# Mutating a minibinder against a methyltransferase domain protein

The starting design is a 73-residue minibinder that lays its β-sheet against helices and a strand of its target, a polyketide synthase-like methyltransferase domain-containing protein. All structures and binding outcomes here are computed, and none has been tested by experiment.

Target sequence: MNDTNDIFNAEFSRQYDASSERLKDISNNLHALLSLLLRDLPSEAKVLCVGVGTGTEIVRLAKQHPDWHFTGVDPSPDMLAVCAEKLEREGLSGRCELIVGHVKDVPEQDKFDAALCLLVAHFIQHPQRGGIYQHIGDRLKPVGQLIAAEIAGDMADPDFDGQLRNWVALQQAYTQRQRDIAEVKAELNQRLLLLPPRQTEALLREAGFASVTPFFQSLLIHGWQAVKSSGGRE

Starting binder: MPEMIRRVRRLIRKLHAQGIKAYLFKAREGIYVAIHDPDGNPFQVFAPKTETYDSFLRRVLRALREHGLVFHN

The two are predicted to dock like this:
């Protein structure tokens, strides 16, 4: 444990939290659409929340759908502790299960009607990115739905630099730091597998989602409603 | 692990009865007990599948003391 690394991480965490406040308007709008997109689920639907974090999407959906049941999975037990306290406070613990791990650690035998994977997959480097969607598909009933969202963009698009400037400007207005666009672009290209939206759509289809419908774009945040094929799997 | 989980749930009920928020999470290789310190910040103790309850209980009691929590088992 390095003292310099701990101090640096704490400063980044505070700056990231401040930047997250600006992104809350975008994520709130994204979350507001979930009940609409999932309107045809059965009254006692089972919903898998991948990368559930502190449970914001569970609380929103559970209040709107009193007979739905939720399974949240996140690798951070600290995030899940916050989530569990929130669920208890809201009277929702009886309809929710929380698992420390990744989607592959969720048992496959109890299939879900829908899954959420919101702003999680873009942290997964390339050879494993399609695997998360395959693991989600393995846990969905036939014709089950996935609502996915990623930070996405086509860096070869001549309009990408303008999109990136707007993304950076949102963060600068929040953090008061000037950032060189070329450095941010190199960082995104190097650290996040920022995919063109059509490439994410191809990964979803390769994972067995026969229908992939874009429903959301705000700056670089993109969302898709994906429906698993009706083939073979029970 | 089912007997371990039952005993840990009993421990969690005792913690709750003394005002200490604690939650059990399942994981592939064992279980986590997450506990909120007096400031509301979580910490956790992980029990691998091979650990005995008595060994785990000692580690939980130590972690409670280290985080400034008073608990009478």
């Amino acid at each position: 444990m390095n003292d310099t690394n701990d101090i640096f991480n704490a400063e980044f965490s505070r700056q990231y939290d401040a930047s997250s406040e600006r992104l809350k308007d975008i994520s709130n709008n994204l979350h507001a659409l979930l009940s609409l997109l999932l309107r045809d689920l059965p009254s006692e639907a089972k919903v898998l929340c991948v990368g559930v974090g502190t449970g914001t999407e569970i609380v929103r959906l559970a209040k709107q759908h009193p007979d739905w049941h939720f399974t949240g999975v996140d690798p951070s037990p600290d995030m899940l502790a916050v989530c569990a306290e929130k669920l208890e406070r809201e009277g929702l613990s009886g309809r929710c299960e929380l698992i420390v791990g990744h989607v592959k650690d969720v048992p496959e035998q109890d299939k879900f009607d829908a899954a959420l994977c919101l702003l999680v997959a873009h942290f997964i480097q390339h050879p494993q990115r399609g695997g998360i969607y395959q693991h989600i598909g393995d846990r969905l009933k036939p014709v089950g739905q996935l609502i996915a969202a990623e930070i996405a963009g086509d860096m070869a698009d001549p309009d990408f630099d303008g999109q990136l400037r707007n993304w950076v400007a949102l963060q600068q207005a929040y953090t008061q730091r000037q950032r060189d666009i070329a450095e941010v672009k190199a960082e995104l290209n190097q650290r996040l597998l920022l995919l063109p939206p059509r490439q994410t759509e191809a990964l979803l289809r390769e994972a067995g989602f026969a229908s992939v419908t874009p429903f959301f774009q705000s700056l670089l945040i993109h969302g898709w409603q994906a429906v698993k094929s009706s083939g073979g799997r029970e | 692990m089912p007997e371990m989980i039952r005993r840990v749930r009993r421990l969690i009920r005792k913690l709750h009865a003394q005002g200490i928020k604690a939650y059990l999470f399942k994981a592939r290789e064992g279980i986590y007990v997450a506990i909120h310190d007096p400031d509301g910040n979580p910490f956790q103790v992980f029990a691998p599948k091979t650990e005995t309850y008595d060994s785990f209980l000692r580690r939980v009691l130590r972690a409670l003391r280290e985080h400034g929590l008073v608990f009478h088992n």

On the binder's first strand, F25 sits in a hydrophobic patch formed by target L80, A81, A84, L98 and V100, while K26 makes a backbone hydrogen bond with target V100. Binder Y23 lies along target A84, E85 and E88, hydrogen-bonding to E88.

From the binder's loops, K21 and R28 form salt bridges with target E85 and D105, respectively. Binder Y32, H36, P42 and Q44, on the second and third strands, cover the surface around target P77 and A81.

## Design 1: K21->Y/Y23->W

With K21->Y/Y23->W, the design is far less likely to bind than the start, by the model. No reliable pose emerges. The mutations remove the salt bridge to target E85 and the tyrosine that bonds to target E88, and either loss could be responsible.

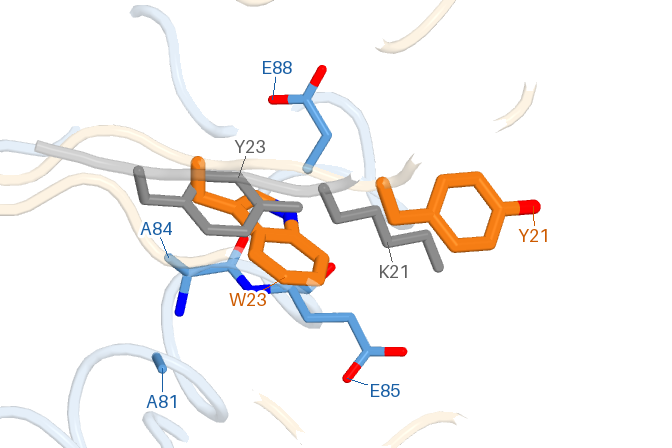
Y23->W and K21->Y beside target A81, A84, E85 and E88, with old side chains gray, new ones orange and target residues blue. Each close-up shows one of several predicted models, with close polar atoms joined by dashes; only those that persist from model to model count as bonds in the text.

## Design 2: K26->L

K26->L makes predicted binding much less likely than for the start, and the binder cannot be placed with confidence. The original hydrogen bond to target V100 uses the backbone, which leucine also has, so that contact does not explain the drop.

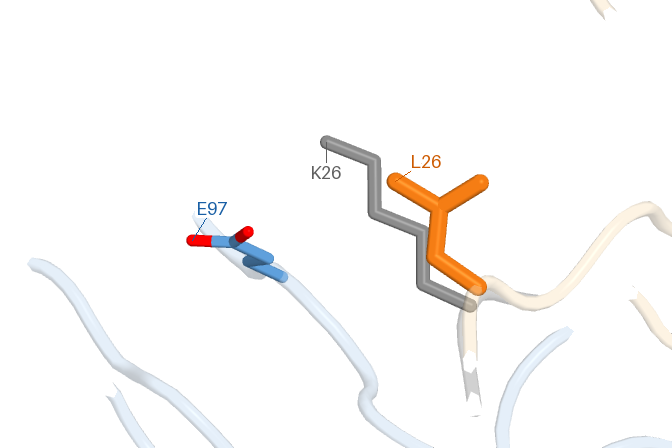
K26->L near target E97.

## Design 3: K21->N/Y23->K/F25->D/A34->F

The model rates K21->N/Y23->K/F25->D/A34->F far less likely to bind than the start and finds no convincing pose. Aspartate at binder position 25 would bury a charge in the hydrophobic patch, and phenylalanine at 34 might crowd target A81. Neither effect can be separated from the changes facing the target's glutamates.

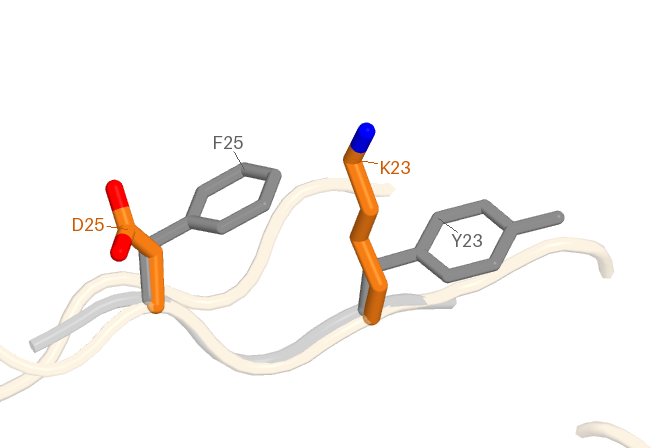
F25->D and Y23->K, with the old binder laid onto the new pose and no target residue near enough to draw.

## Design 4: Y23->T

Y23->T alone leaves the design far less likely to bind in the prediction, so the start remains the best design so far. The pose becomes uncertain. Threonine keeps a hydroxyl but is probably too short to lie along the target helix and reach E88.

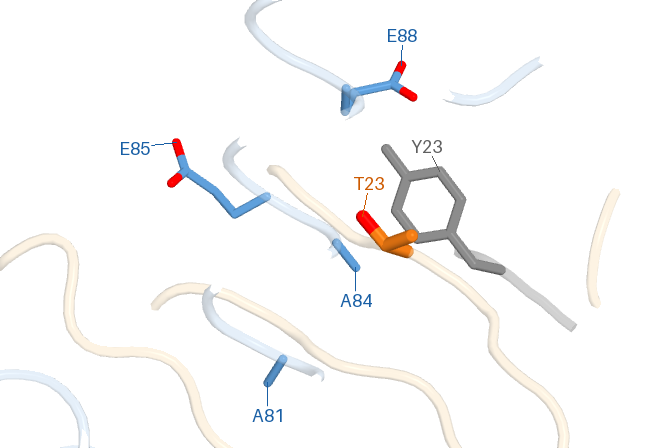
Y23->T facing target A81, A84, E85 and E88.

## Design 5: F25->L

With F25->L, the design is more likely to bind, by the model, and becomes the best design so far. Leucine keeps hold of target L80, L98 and V100 while letting go of A81 and A84. Binder H36 loses its packing against target A81, but binder K26 gains a backbone hydrogen bond to target L98. The smaller side chain may let the binder and target strands pair more closely.

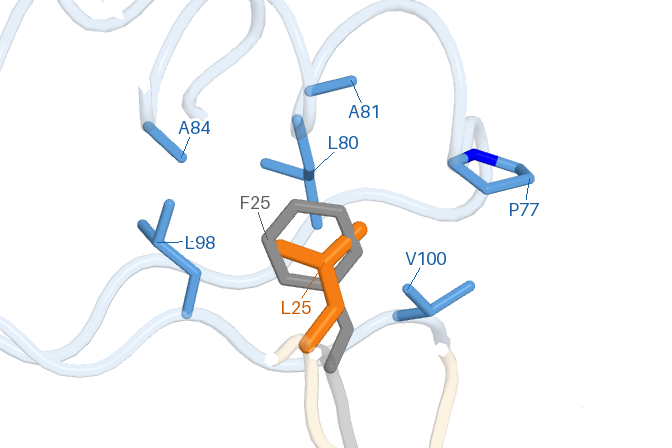
F25->L among target P77, L80, A81, A84, L98 and V100.

## Design 6: A27->S

Adding A27->S to design 5 leaves the predicted likelihood of binding about the same, and the mutation is not kept. Alanine on this first-strand site only grazes target V100. Serine makes fuller contact, apparently with little benefit.

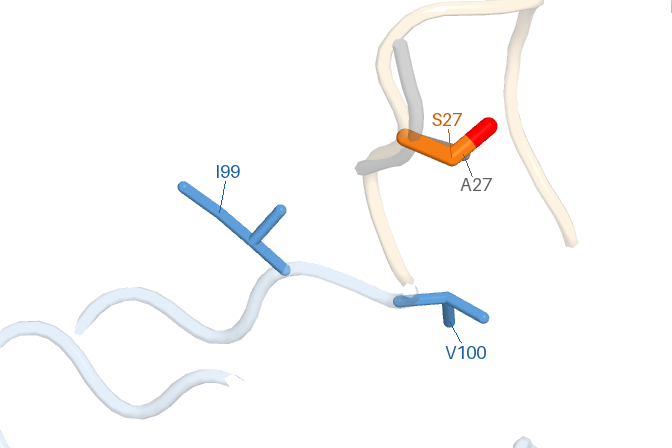
A27->S next to target I99 and V100.

## Design 7: Y23->R/K26->H/Y32->F/H36->R

Y23->R/K26->H/Y32->F/H36->R is far less likely to bind than design 5, according to the model, and has no dependable pose. In design 5, binder K26 forms a salt bridge with target E97, and binder Y32 rests against target P77 and V100. Both change here, along with the residues facing target E85 and E88. Offering arginines to those glutamates is not enough in this combination.

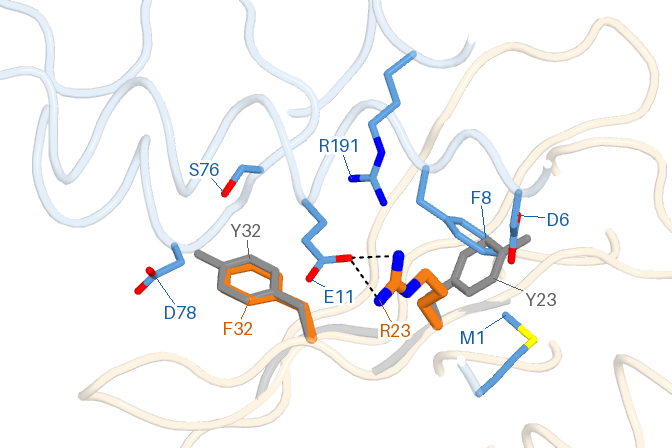
Y23->R and Y32->F, with the old binder laid onto the new pose, near target residues including F8, E11, S76 and D78.

## Design 8: K26->L/L61->E

By the model, K26->L/L61->E is about as likely to bind as design 5, which stays the best design so far. Binder L26 keeps the backbone bonds to target L98 and V100, giving up the E97 salt bridge but adding contact with target I99. Binder Y23 loses its hydrogen bond to target E88, and position 61, on the binder's second helix, has no steady target contact before or after.

K26->L alone fares much worse in design 2, so its effect seems to depend on the rest of the binder.

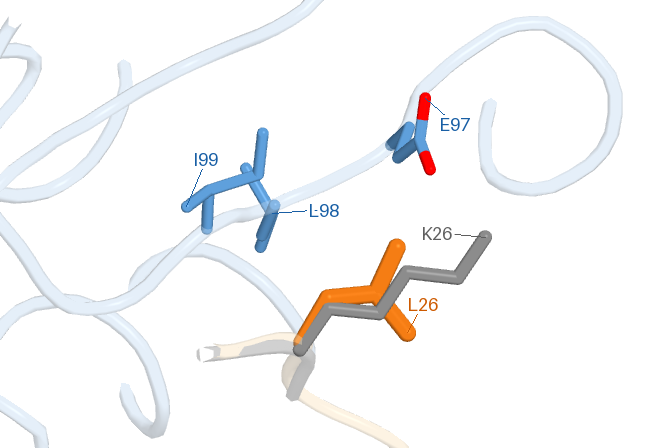
K26->L alongside target E97, L98 and I99.

## Design 9: L25->M/K26->H/A34->V/Q44->W

Predicted binding is far less likely with L25->M/K26->H/A34->V/Q44->W than with design 5. Binder M25 loses touch with target L98, and H26 loses both the backbone bond to that residue and the salt bridge to target E97. Binder V34 still meets target A81, while W44 stays on target P77 without glutamine's hydrogen bond to D78. A looser hold on the target strand may contribute.

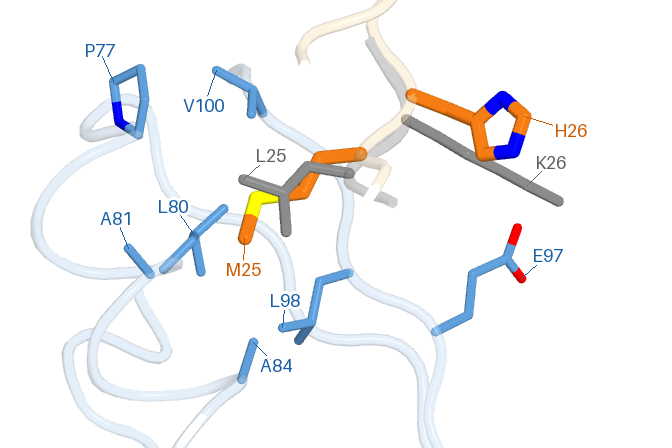
L25->M and K26->H with target residues including L80, E97, L98 and V100.

## Design 10: R28->Y/Q44->V

R28->Y/Q44->V makes the design more likely to bind than design 5, by the model, and both mutations carry forward. Binder Y28 only brushes target V100 and D105, so the salt bridge is gone. Binder V44 keeps contact with target P77 but drops the hydrogen bond to D78. Elsewhere, binder P42 gains contact with target V82, and binder K26 loses its backbone bond to target L98.

These changes, mostly losses, do not readily explain the gain. Valine favors strands and may suit the nonpolar proline ring, but it is not tested alone.

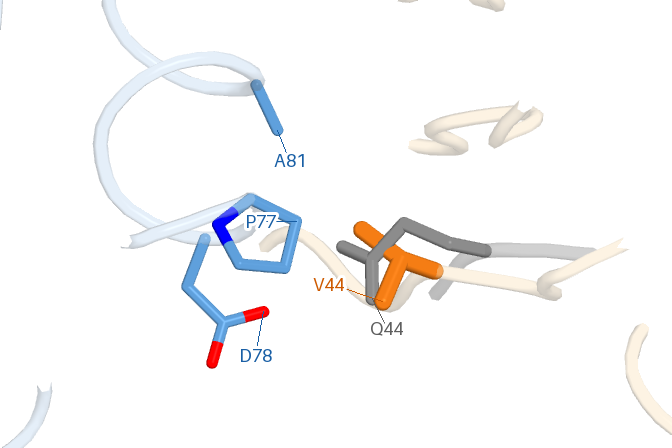
Q44->V over target P77, D78 and A81.

## Design 11: H16->K/A27->S/Y28->R/H36->F

The model finds H16->K/A27->S/Y28->R/H36->F more likely to bind than design 10, making it the best design so far. On the binder's first helix, K16 forms a salt bridge with target E88, which histidine scarcely reaches. Binder R28 restores the bridge to target D105, and S27 settles against target V100.

Binder F36 trades a hydrogen bond to the backbone of target A81 for packing against that residue, while binder P42 loses target V82. Better charge pairing and nonpolar contact may both help, though no single mutation can take the credit.

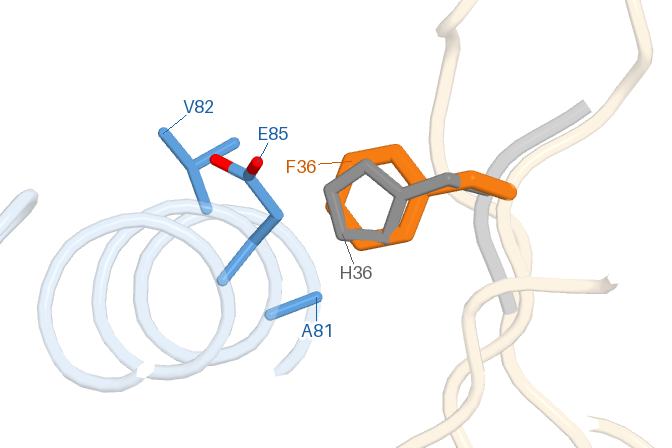
H36->F against target A81, V82 and E85.

## Design 12: L25->R/R28->V

With L25->R/R28->V, modelled binding becomes much less likely than for design 11, and no trustworthy pose remains. Arginine would put a charge where leucine nestles among target P77, L80, L98 and V100. That is the likelier cause, since design 10 tolerates losing the salt bridge to target D105.

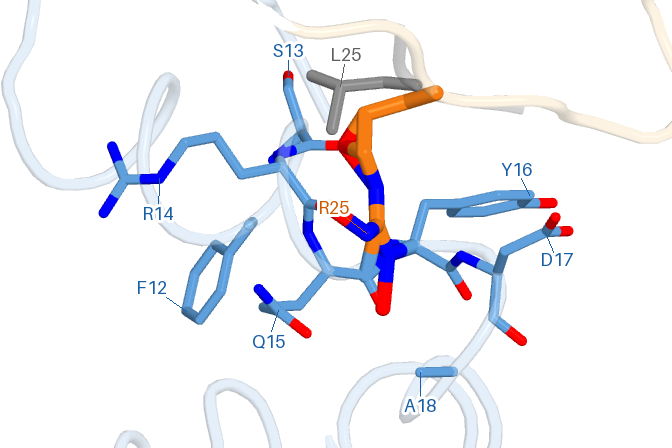
L25->R, with the old binder laid onto the new pose, near target F12 through A18.

## Design 13: Y23->V/F36->Y/P42->M/V44->K

Y23->V/F36->Y/P42->M/V44->K is predicted to be far less likely to bind than design 11. Binder Y36 hydrogen-bonds to the backbone of target A81, M42 reaches target D78, and K44 forms a salt bridge with that aspartate. However, binder V23 touches only target A81 and A84, abandoning E85 and E88. The new contacts may not make up for the missing tyrosine.

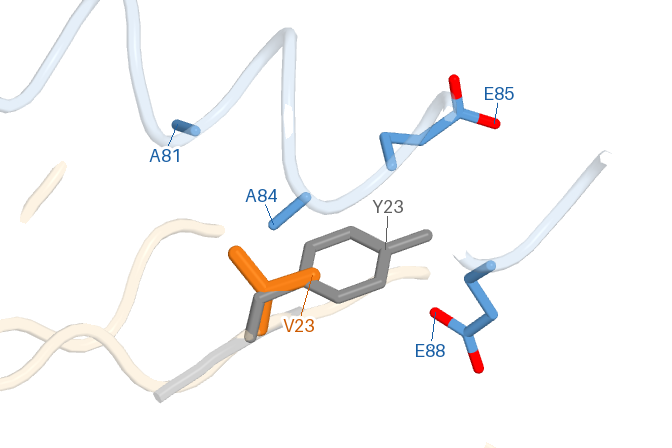
Y23->V opposite target A81, A84, E85 and E88.

## Design 14: K16->D/L25->M/F36->R/V44->D

Compared with design 11, K16->D/L25->M/F36->R/V44->D is far less likely to bind, by the model, and its pose is unresolved. Binder D16 would turn the salt bridge with target E88 into a repulsion, and D44 would sit near target D78. Like charges are a plausible cause, although the nonpolar contacts of binder L25 and F36 are also at stake.

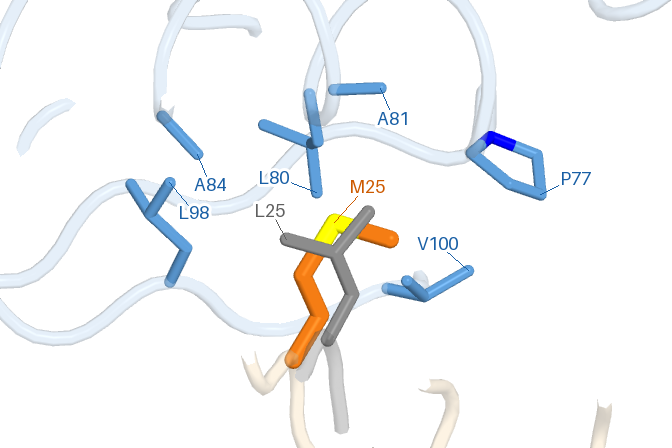
L25->M amid target P77, L80, A81, A84, L98 and V100.

## Design 15: Y23->T/Y32->I

Y23->T/Y32->I makes predicted binding less likely than for design 11 and is not kept. Binder T23 retains only target A84, and I32 keeps target V100 but loses P77. Binder L25 and F36 pick up target A81 and V82, respectively, while R28 stops packing against target D105. The shorter side chains seem to cover this surface less well than the tyrosines.

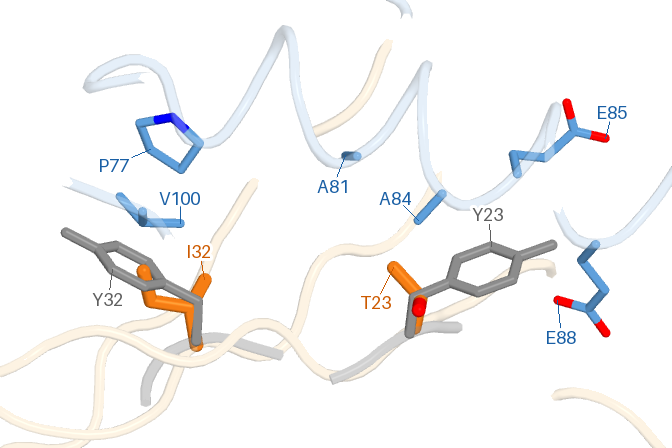
Y23->T and Y32->I with target P77, A81, A84, E85, E88 and V100.

## The final design and what the target wants

Design 11 is the best overall and is far more likely to bind than the start, by the model. It carries H16->K/F25->L/A27->S/H36->F/Q44->V.

Final binder: MPEMIRRVRRLIRKLKAQGIKAYLLKSREGIYVAIFDPDGNPFVVFAPKTETYDSFLRRVLRALREHGLVFHN

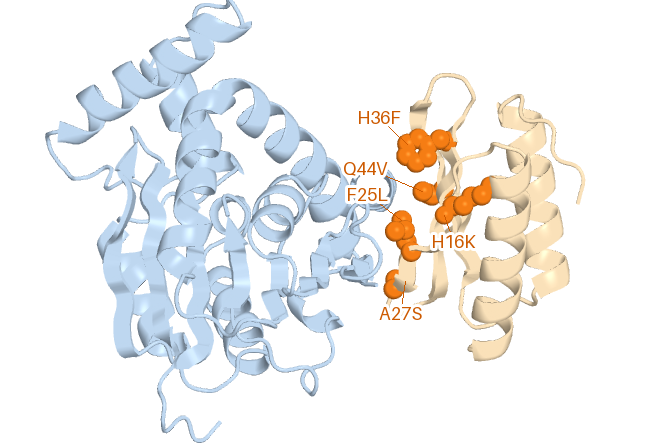
The final complex, with the target pale blue, the binder pale orange and side chains that differ from the start as orange spheres.

The predictions favor an interface built around the binder's first strand. Position 25 does best with leucine in the patch around target L80, L98 and V100, beside a backbone bond from position 26 to target V100. Position 23 favors tyrosine reaching target E85 and E88, and every design that replaces it fares worse.

Around this core, the favored binder covers target P77 and A81 with aromatic Y32 and F36 and compact A34, P42 and V44. Its positive K16, K21 and R28 meet target E88, E85 and D105, respectively. These preferences are less certain because they come from combined mutations.

The predictions argue against a charge at binder position 25, short side chains at 23, and acidic residues facing the target's acidic rim.